Client: How does an antibody grip a site made of glutamate-bearing helices and loops of exposed backbone? The target is a heavy metal transport/detoxification protein from Mycobacteriaceae.

Target sequence: MPRPASTRHQQEPEEPTLAPYPRGVYLDVRIPGRGTTESEDGSSVMSTITYAVTGMTCGHCELSVREEVSGVAGVQDVEVSATAGTLIVTSSGPVDDAQILRAVDEAGYSAVRVV

Starting antibody Fv: VH: EVQLQQSGAELVRPGASVKLSCTTSGFDFLASRIHWVKQRPEQGLEWIGRLLPHNGHPKYDPKFQGKATITVDTSSNTAYLHLSSLTSEDTAVYYCDGRPFGSPIDYWGPGTSVTVSS VL: DIVMTQSPSSLTVTTGEKVTMTCKSSQSLYSESKNKNLLTWYQQKPGQSPKLLIYWASTRASGVPDRFTGSGSGTDFTLSISGVQAEDLAVYYCQNNLPQPLTFGAGTKLELK

Co-folded model of the target and the binder:
């Protein structure tokens, strides 16, 4: 539920019967309507996002990409494979894709997110 | 042993151009960043820009866009700083700084003095 | 743009004294991936290039005497010299060590009486 949220797009709660709501960046989790009994602690959940990187043909490429992406705020771990053309980013909080793409561009390459 | 060697002092007239060099050894040039830093006696250290030798990719502080051009010769492990349209504001010592990837340790060259005088 | 603010601008001390200088950054320098604060201290003696003194906020570079101590985290950092010696006369600069752009403090000049 909950949402330490922006004040701009609010969904106001109505009576306890049924009210939809929004929120911001630290939002409480507002999860399903279907009567589930428990939820897990998500405070230690790490996110992993994969990107396809083009142009990496050497060992220096991996080092350059790793160096730039490691400097992005929120990034906790970086795995780069020139052979597979992949960049795998692990973070403990939200990381903006645009920051990752810019870091790869600063290293001299191009990336797109892989779903 | 890491070494950065920089070219000799320059005494030049306003409006001229100069090309400064920084030749490195003792670390993997292609797996590094080479930075250029300007120091005037009264203004401390100013970052000019950096070079990625493995692909020749430079980046500049906007203040130096159009003034400075950073290039590389990877066969000689040498980075260059070109300064154009020199004025008295360009009188300074110019340092190169080598930063190997993955290392918190950097290495400074001895600096090149550029004096712009009529 | 990360602004690095050093204080004081100068210090005049007697040999053997302990000195402390500070560096404050406008943004946190903590790197989650390295689990380190990416703050570097340099020593620049007259007529010389900057010399690496402390990296990762608190790790002394090779050959740096134990009297130099770096500390702090996030945005607030301190360089201390216990028992200042004559060879410590220099300007001390802090610098954010994020990949780029590099930004430097204005320096703290250490002088002896």

Consultant: It has to complement the charges, offer hydrogen bonds to the backbone and fit against small side chains. Every structure and outcome here comes from comparing computed interfaces, not from measurement, so real binding is unknown. H: and L: mark the heavy and light chains, target residues have no prefix, and numbering is sequential along each chain.

Client: What does H:L30→T do in CDR-H1?

Consultant: The modelled interface deteriorates. Leucine rests against H60, on a target helix, whereas threonine hydrogen-bonds to it. The antibody shifts, H:R33 loses its close fit with E67, and H:H54 its fit with S64 and Y109. The new bond apparently cannot make up for that.

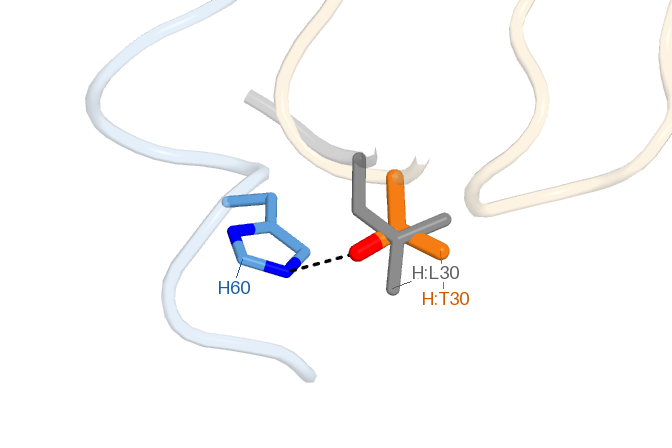
H:L30→T beside H60, with the old side chain gray, the new one orange and target residues blue. Dashes in these pictures mark polar contacts in a single prediction; a bond that most other predictions lack is treated as absent in the text.

Client: And L:E32→G, in CDR-L1?

Consultant: It ranks level with the start. Glutamate touches G74 and hydrogen-bonds to its backbone, while glycine only grazes V75 and Q76. That side chain seems dispensable.

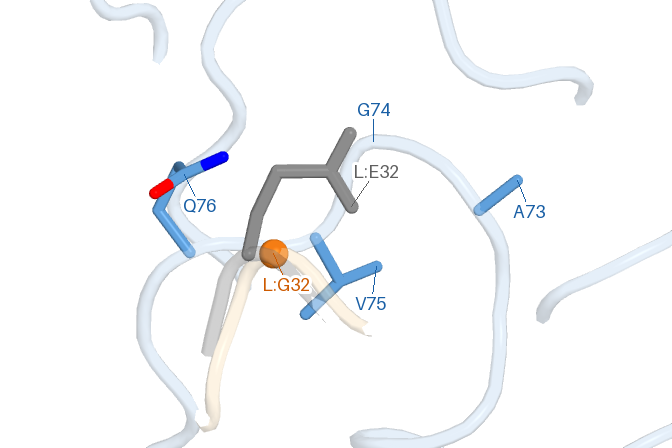
L:E32→G with target residues A73 to Q76.

Client: What about H:F101→Y in CDR-H3?

Consultant: The prediction is essentially unchanged. Both rings lie against L63, S64 and E67. Tyrosine adds a hydrogen bond to S64 in a shifted pose, with no net benefit.

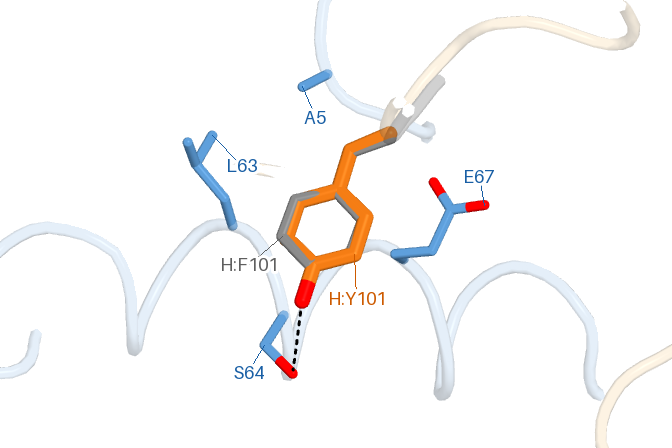
H:F101→Y near L63, S64 and E67, with the old binder overlaid on the new pose.

Client: How does H:L52→V fare in CDR-H2?

Consultant: It scores below the start. Leucine covers A107, and the shorter valine may not reach it. That is tentative, because this design yields no reliable binding arrangement to inspect.

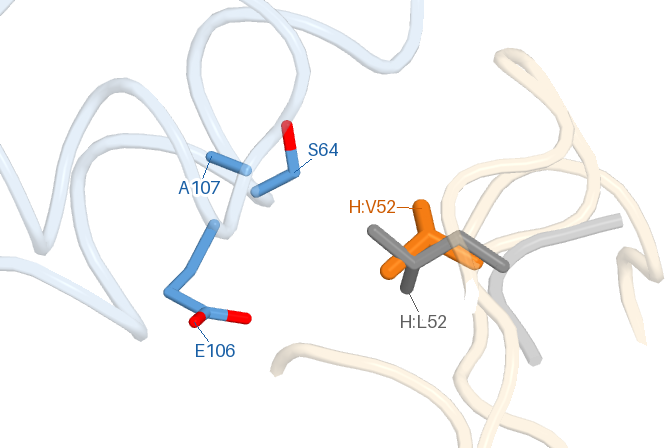
H:L52→V with S64, E106 and A107.

Client: What happens with L:S33→W in CDR-L1?

Consultant: It ties. Serine touches Q76, hydrogen-bonds to the S70 backbone and pairs its own backbone with that of V75. Tryptophan keeps the pairing, loses the S70 bond and spreads over R66, S70 and Q76 to V78 as the pose moves. Covering more surface brings no advantage here.

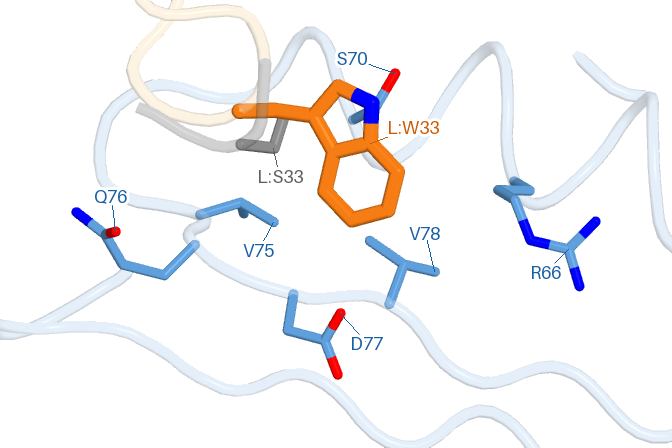
L:S33→W with R66, S70 and V75 to V78.

Client: And L:E32→N?

Consultant: It ranks about the same, so the start remains the current lead. Asparagine reproduces glutamate's contact and hydrogen bond with G74, and H:H57 gains contact with G108. As with glycine, the negative charge appears unnecessary.

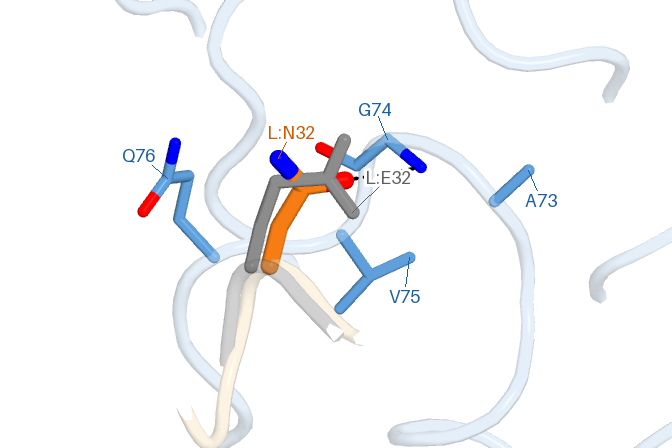
L:E32→N with A73 to Q76.

Client: What does L:Q100→H do in CDR-L3?

Consultant: The modelled interface holds steady. Glutamine skims E68 and E106, and histidine skims only E68 in an altered pose. Neither is much engaged, which may explain the tie.

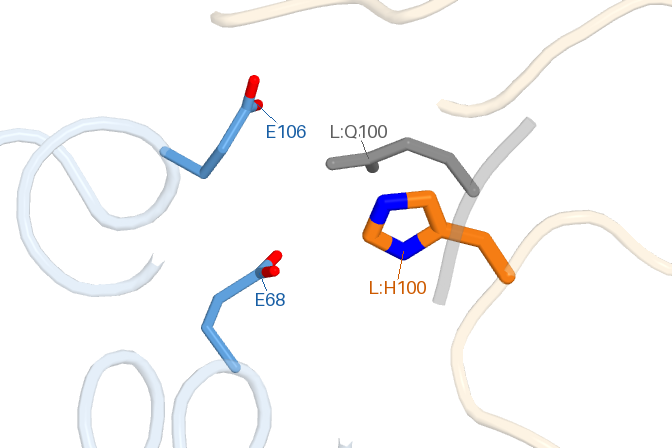
L:Q100→H near E68 and E106.

Client: What about L:K34→Y in CDR-L1?

Consultant: It is predicted to bind more tightly and becomes the current lead. Lysine has no stable partner, but tyrosine hydrogen-bonds to E67, perhaps because its rigid ring holds the hydroxyl in place. The pose also moves: H:H54 settles against C61 instead of S64 and Y109, H:N55 bonds to Y109, and H:H57 meets G108. The benefit may therefore be spread across both chains.

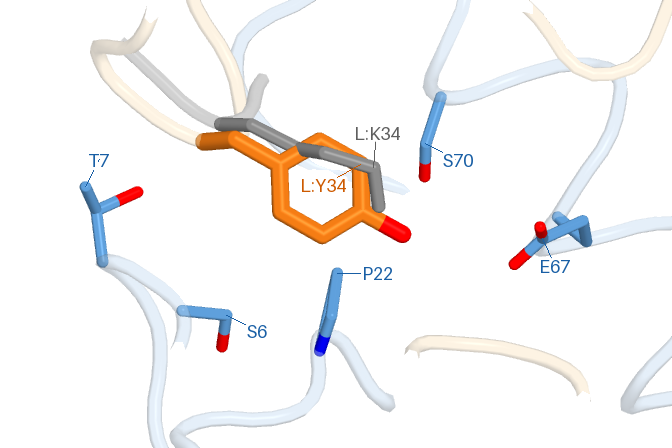
L:K34→Y near E67 and S70, with the old binder overlaid on the new pose.

Client: On that lead, what does H:K59→R do in CDR-H2?

Consultant: The ranking is unmoved. Lysine lies against E106 and forms a salt bridge with it. Arginine, in a shifted pose, bridges both D105 and E106 and bonds to the D105 backbone. Either positive side chain seems to suit this acidic spot.

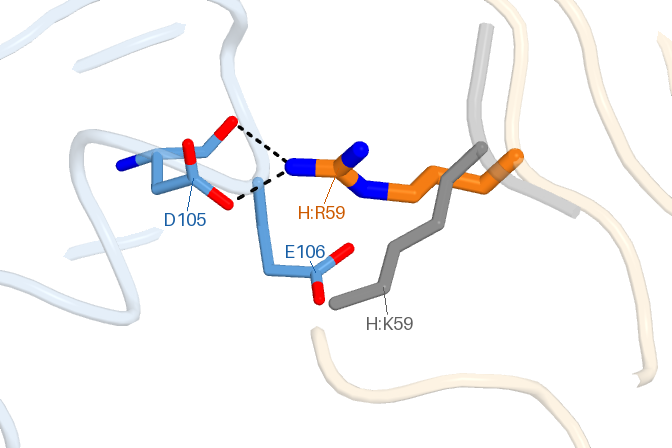
H:K59→R with D105 and E106.

Client: And H:F101→M?

Consultant: It scores on a par with the current lead. Methionine covers L63, S64 and E67 as phenylalanine does, while the antibody adjusts and H:R50 gains a salt bridge to E68. An aromatic ring looks optional.

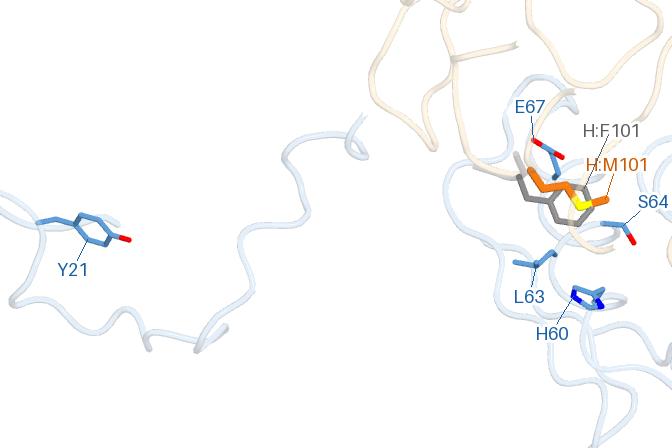
H:F101→M with L63, S64 and E67.

Client: How does H:F101→L compare?

Consultant: It also ties. Leucine keeps L63 and S64 but lets go of E67, and the shifted pose brings H:H54 against Y109. All the residues tried here offer a sizeable nonpolar surface, which may be all this patch needs.

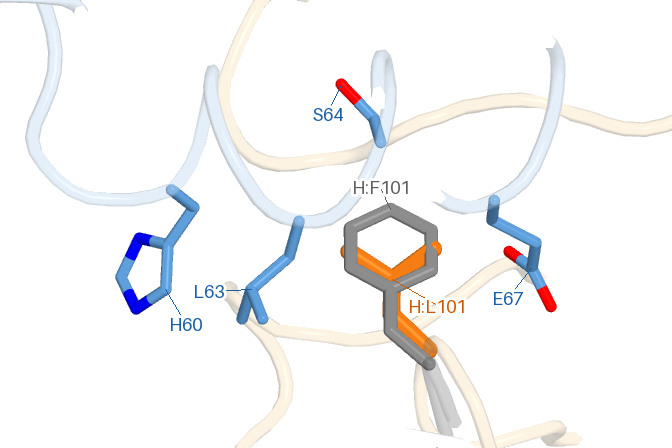
H:F101→L near L63, S64 and E67, with the old binder overlaid on the new pose.

Client: What comes of H:L30→F?

Consultant: It ranks lower. The ring still touches H60, but the antibody moves. H:R33 leans on E68 instead of E67, H:H54 on Y109 instead of C61, and H:N55 loses its bond to the A107 backbone. Since threonine also falls short, leucine's size and shape probably help seat the neighbouring loops.

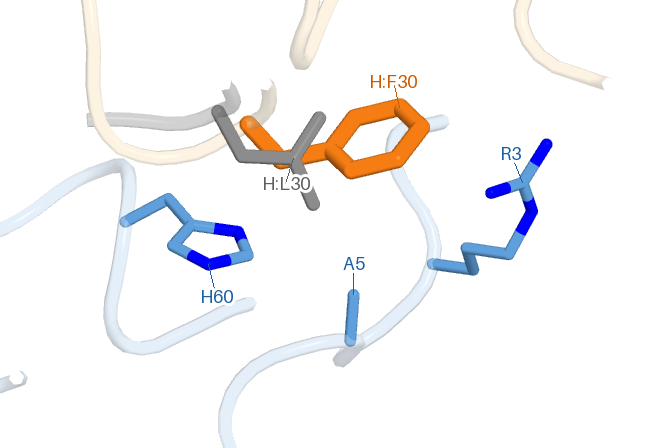
H:L30→F beside H60.

Client: What about H:N55→Q in CDR-H2?

Consultant: The design is predicted to bind more weakly. Asparagine hydrogen-bonds to Y109 and the A107 backbone, while glutamine merely rests on G108 and Y109. H:F101 also slips off E67 as the pose changes. The extra methylene likely carries the amide out of bonding position.

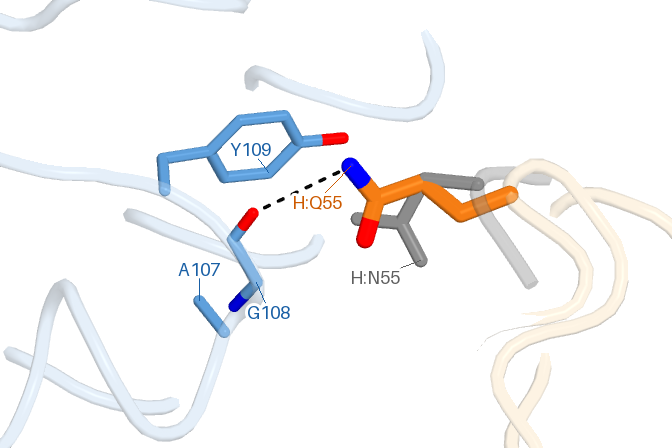
H:N55→Q near A107, G108 and Y109, with the old binder overlaid on the new pose.

Client: And L:S33→V?

Consultant: The modelled interface improves, and the change joins L:Y34 in the current lead. Serine's hydrogen bonds to S70 and V75 give way to valine nestling against S70, V75 and Q76 in a shifted pose. Tryptophan only ties on the starting design, so a compact nonpolar fit may matter more than bulk.

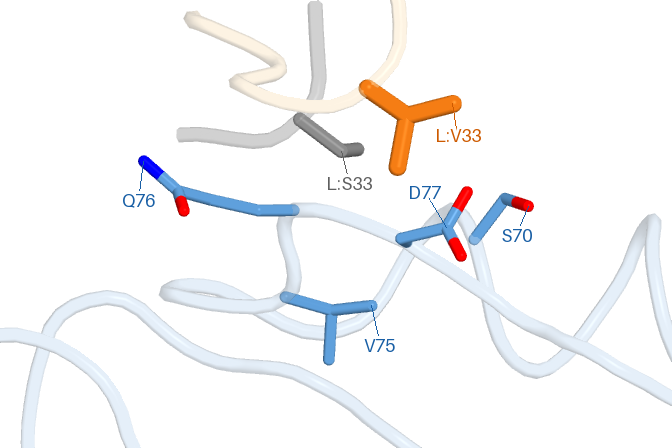
L:S33→V with S70, V75, Q76 and D77.

Client: What does L:P99→T do in CDR-L3?

Consultant: It scores far below the current lead. Proline sits against E67, E68 and G71, and threonine keeps only G71. As the antibody moves, H:R50 loses its salt bridge to E106, and H:H54 loses its C61 contact and S64 hydrogen bond. Proline's rigid ring plausibly sets a loop shape on which the whole pose depends.

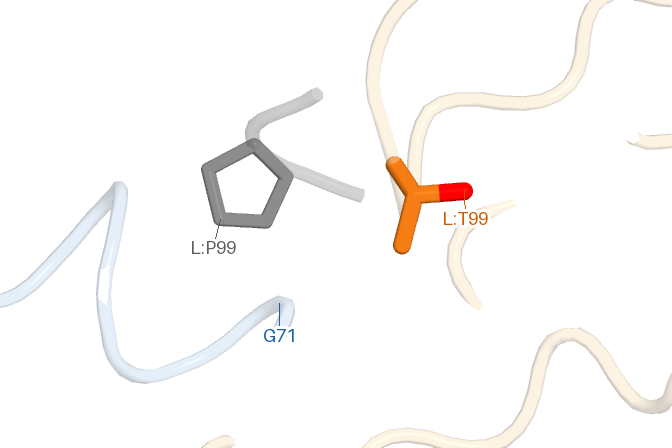
L:P99→T near G71, with the old binder overlaid on the new pose.

Client: How does L:S31→R fare in CDR-L1?

Consultant: It ranks higher and is carried forward. Serine hardly reaches S70, whereas arginine lies along G71 and A73 and hydrogen-bonds to the G71 backbone. In the adjusted pose, L:E32 and L:V33 regain bonds to the G74 and V75 backbones, and L:Y34 meets S70. Arginine forms no salt bridge, so its reach and hydrogen bonding are the likelier explanation.

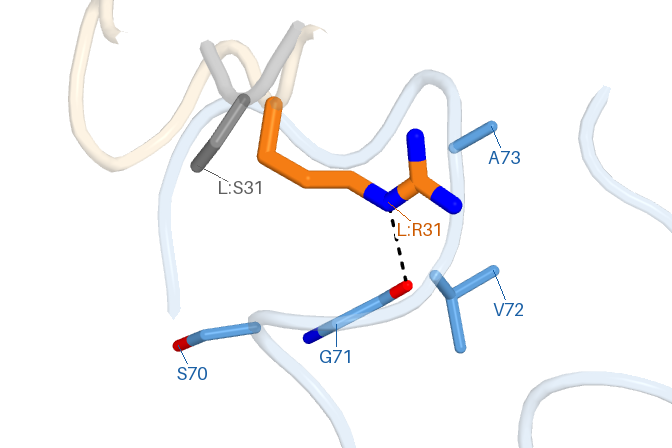
L:S31→R with S70 to A73.

Client: And L:R31→N at that position?

Consultant: The modelled interface deteriorates, so arginine stays. Asparagine bonds to the S70 backbone but gives up G71 and A73. With the shift, L:E32 loses its G74 bond, and H:H57 loses its E106 backbone bond and A107 contact. Like serine, asparagine is probably too short to span this stretch.

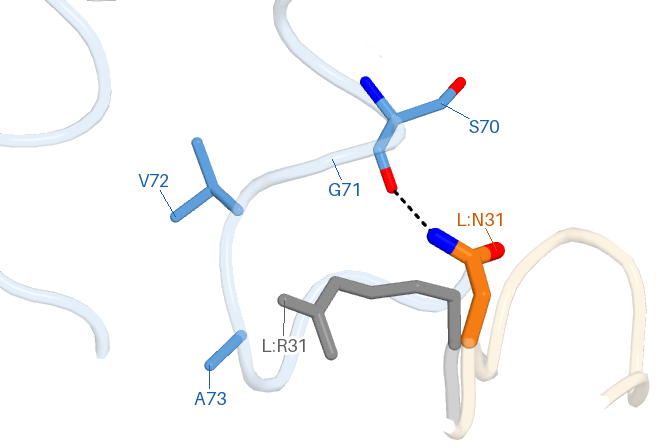
L:R31→N with S70 to A73.

Client: Which design is best overall?

Consultant: The one carrying L:S31→R/L:S33→V/L:K34→Y, all in CDR-L1. It ranks far higher than the start, and its interface is predicted with confidence.

Final sequence: VH: EVQLQQSGAELVRPGASVKLSCTTSGFDFLASRIHWVKQRPEQGLEWIGRLLPHNGHPKYDPKFQGKATITVDTSSNTAYLHLSSLTSEDTAVYYCDGRPFGSPIDYWGPGTSVTVSS VL: DIVMTQSPSSLTVTTGEKVTMTCKSSQSLYREVYNKNLLTWYQQKPGQSPKLLIYWASTRASGVPDRFTGSGSGTDFTLSISGVQAEDLAVYYCQNNLPQPLTFGAGTKLELK

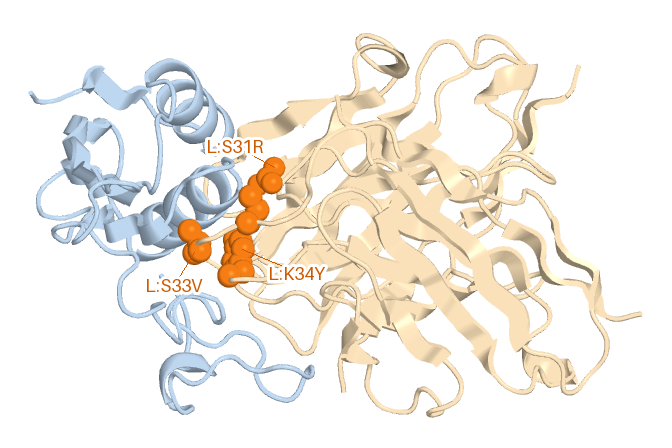
The whole final complex, with the target pale blue, the binder pale orange and side chains that differ from the start as orange spheres.

Client: So what does this target want from a binder?

Consultant: Along S70 to Q76, the predictions favor a long hydrogen-bond donor at L:R31, a compact nonpolar residue at L:V33 and tyrosine at L:Y34, which ends up against S70. They favor keeping rigid L:P99 against the helix, leucines at H:L30 and H:L52 over H60 and A107, and the short amide of H:N55 beside A107 and Y109.

The acidic E67, E68 and E106 pair with H:R33, H:R50 and H:K59, while H:H54 and H:H57 add hydrogen bonds. Of those five, only H:K59 is varied, and arginine serves equally. H:F101 accepts several sizeable nonpolar side chains, and L:E32 and L:Q100 tolerate the changes tried.

The predictions argue against replacing the proline, resizing either leucine, lengthening H:N55 or shortening L:R31. They also caution against chasing an extra hydrogen bond or more surface without checking what happens to the rest of the interface.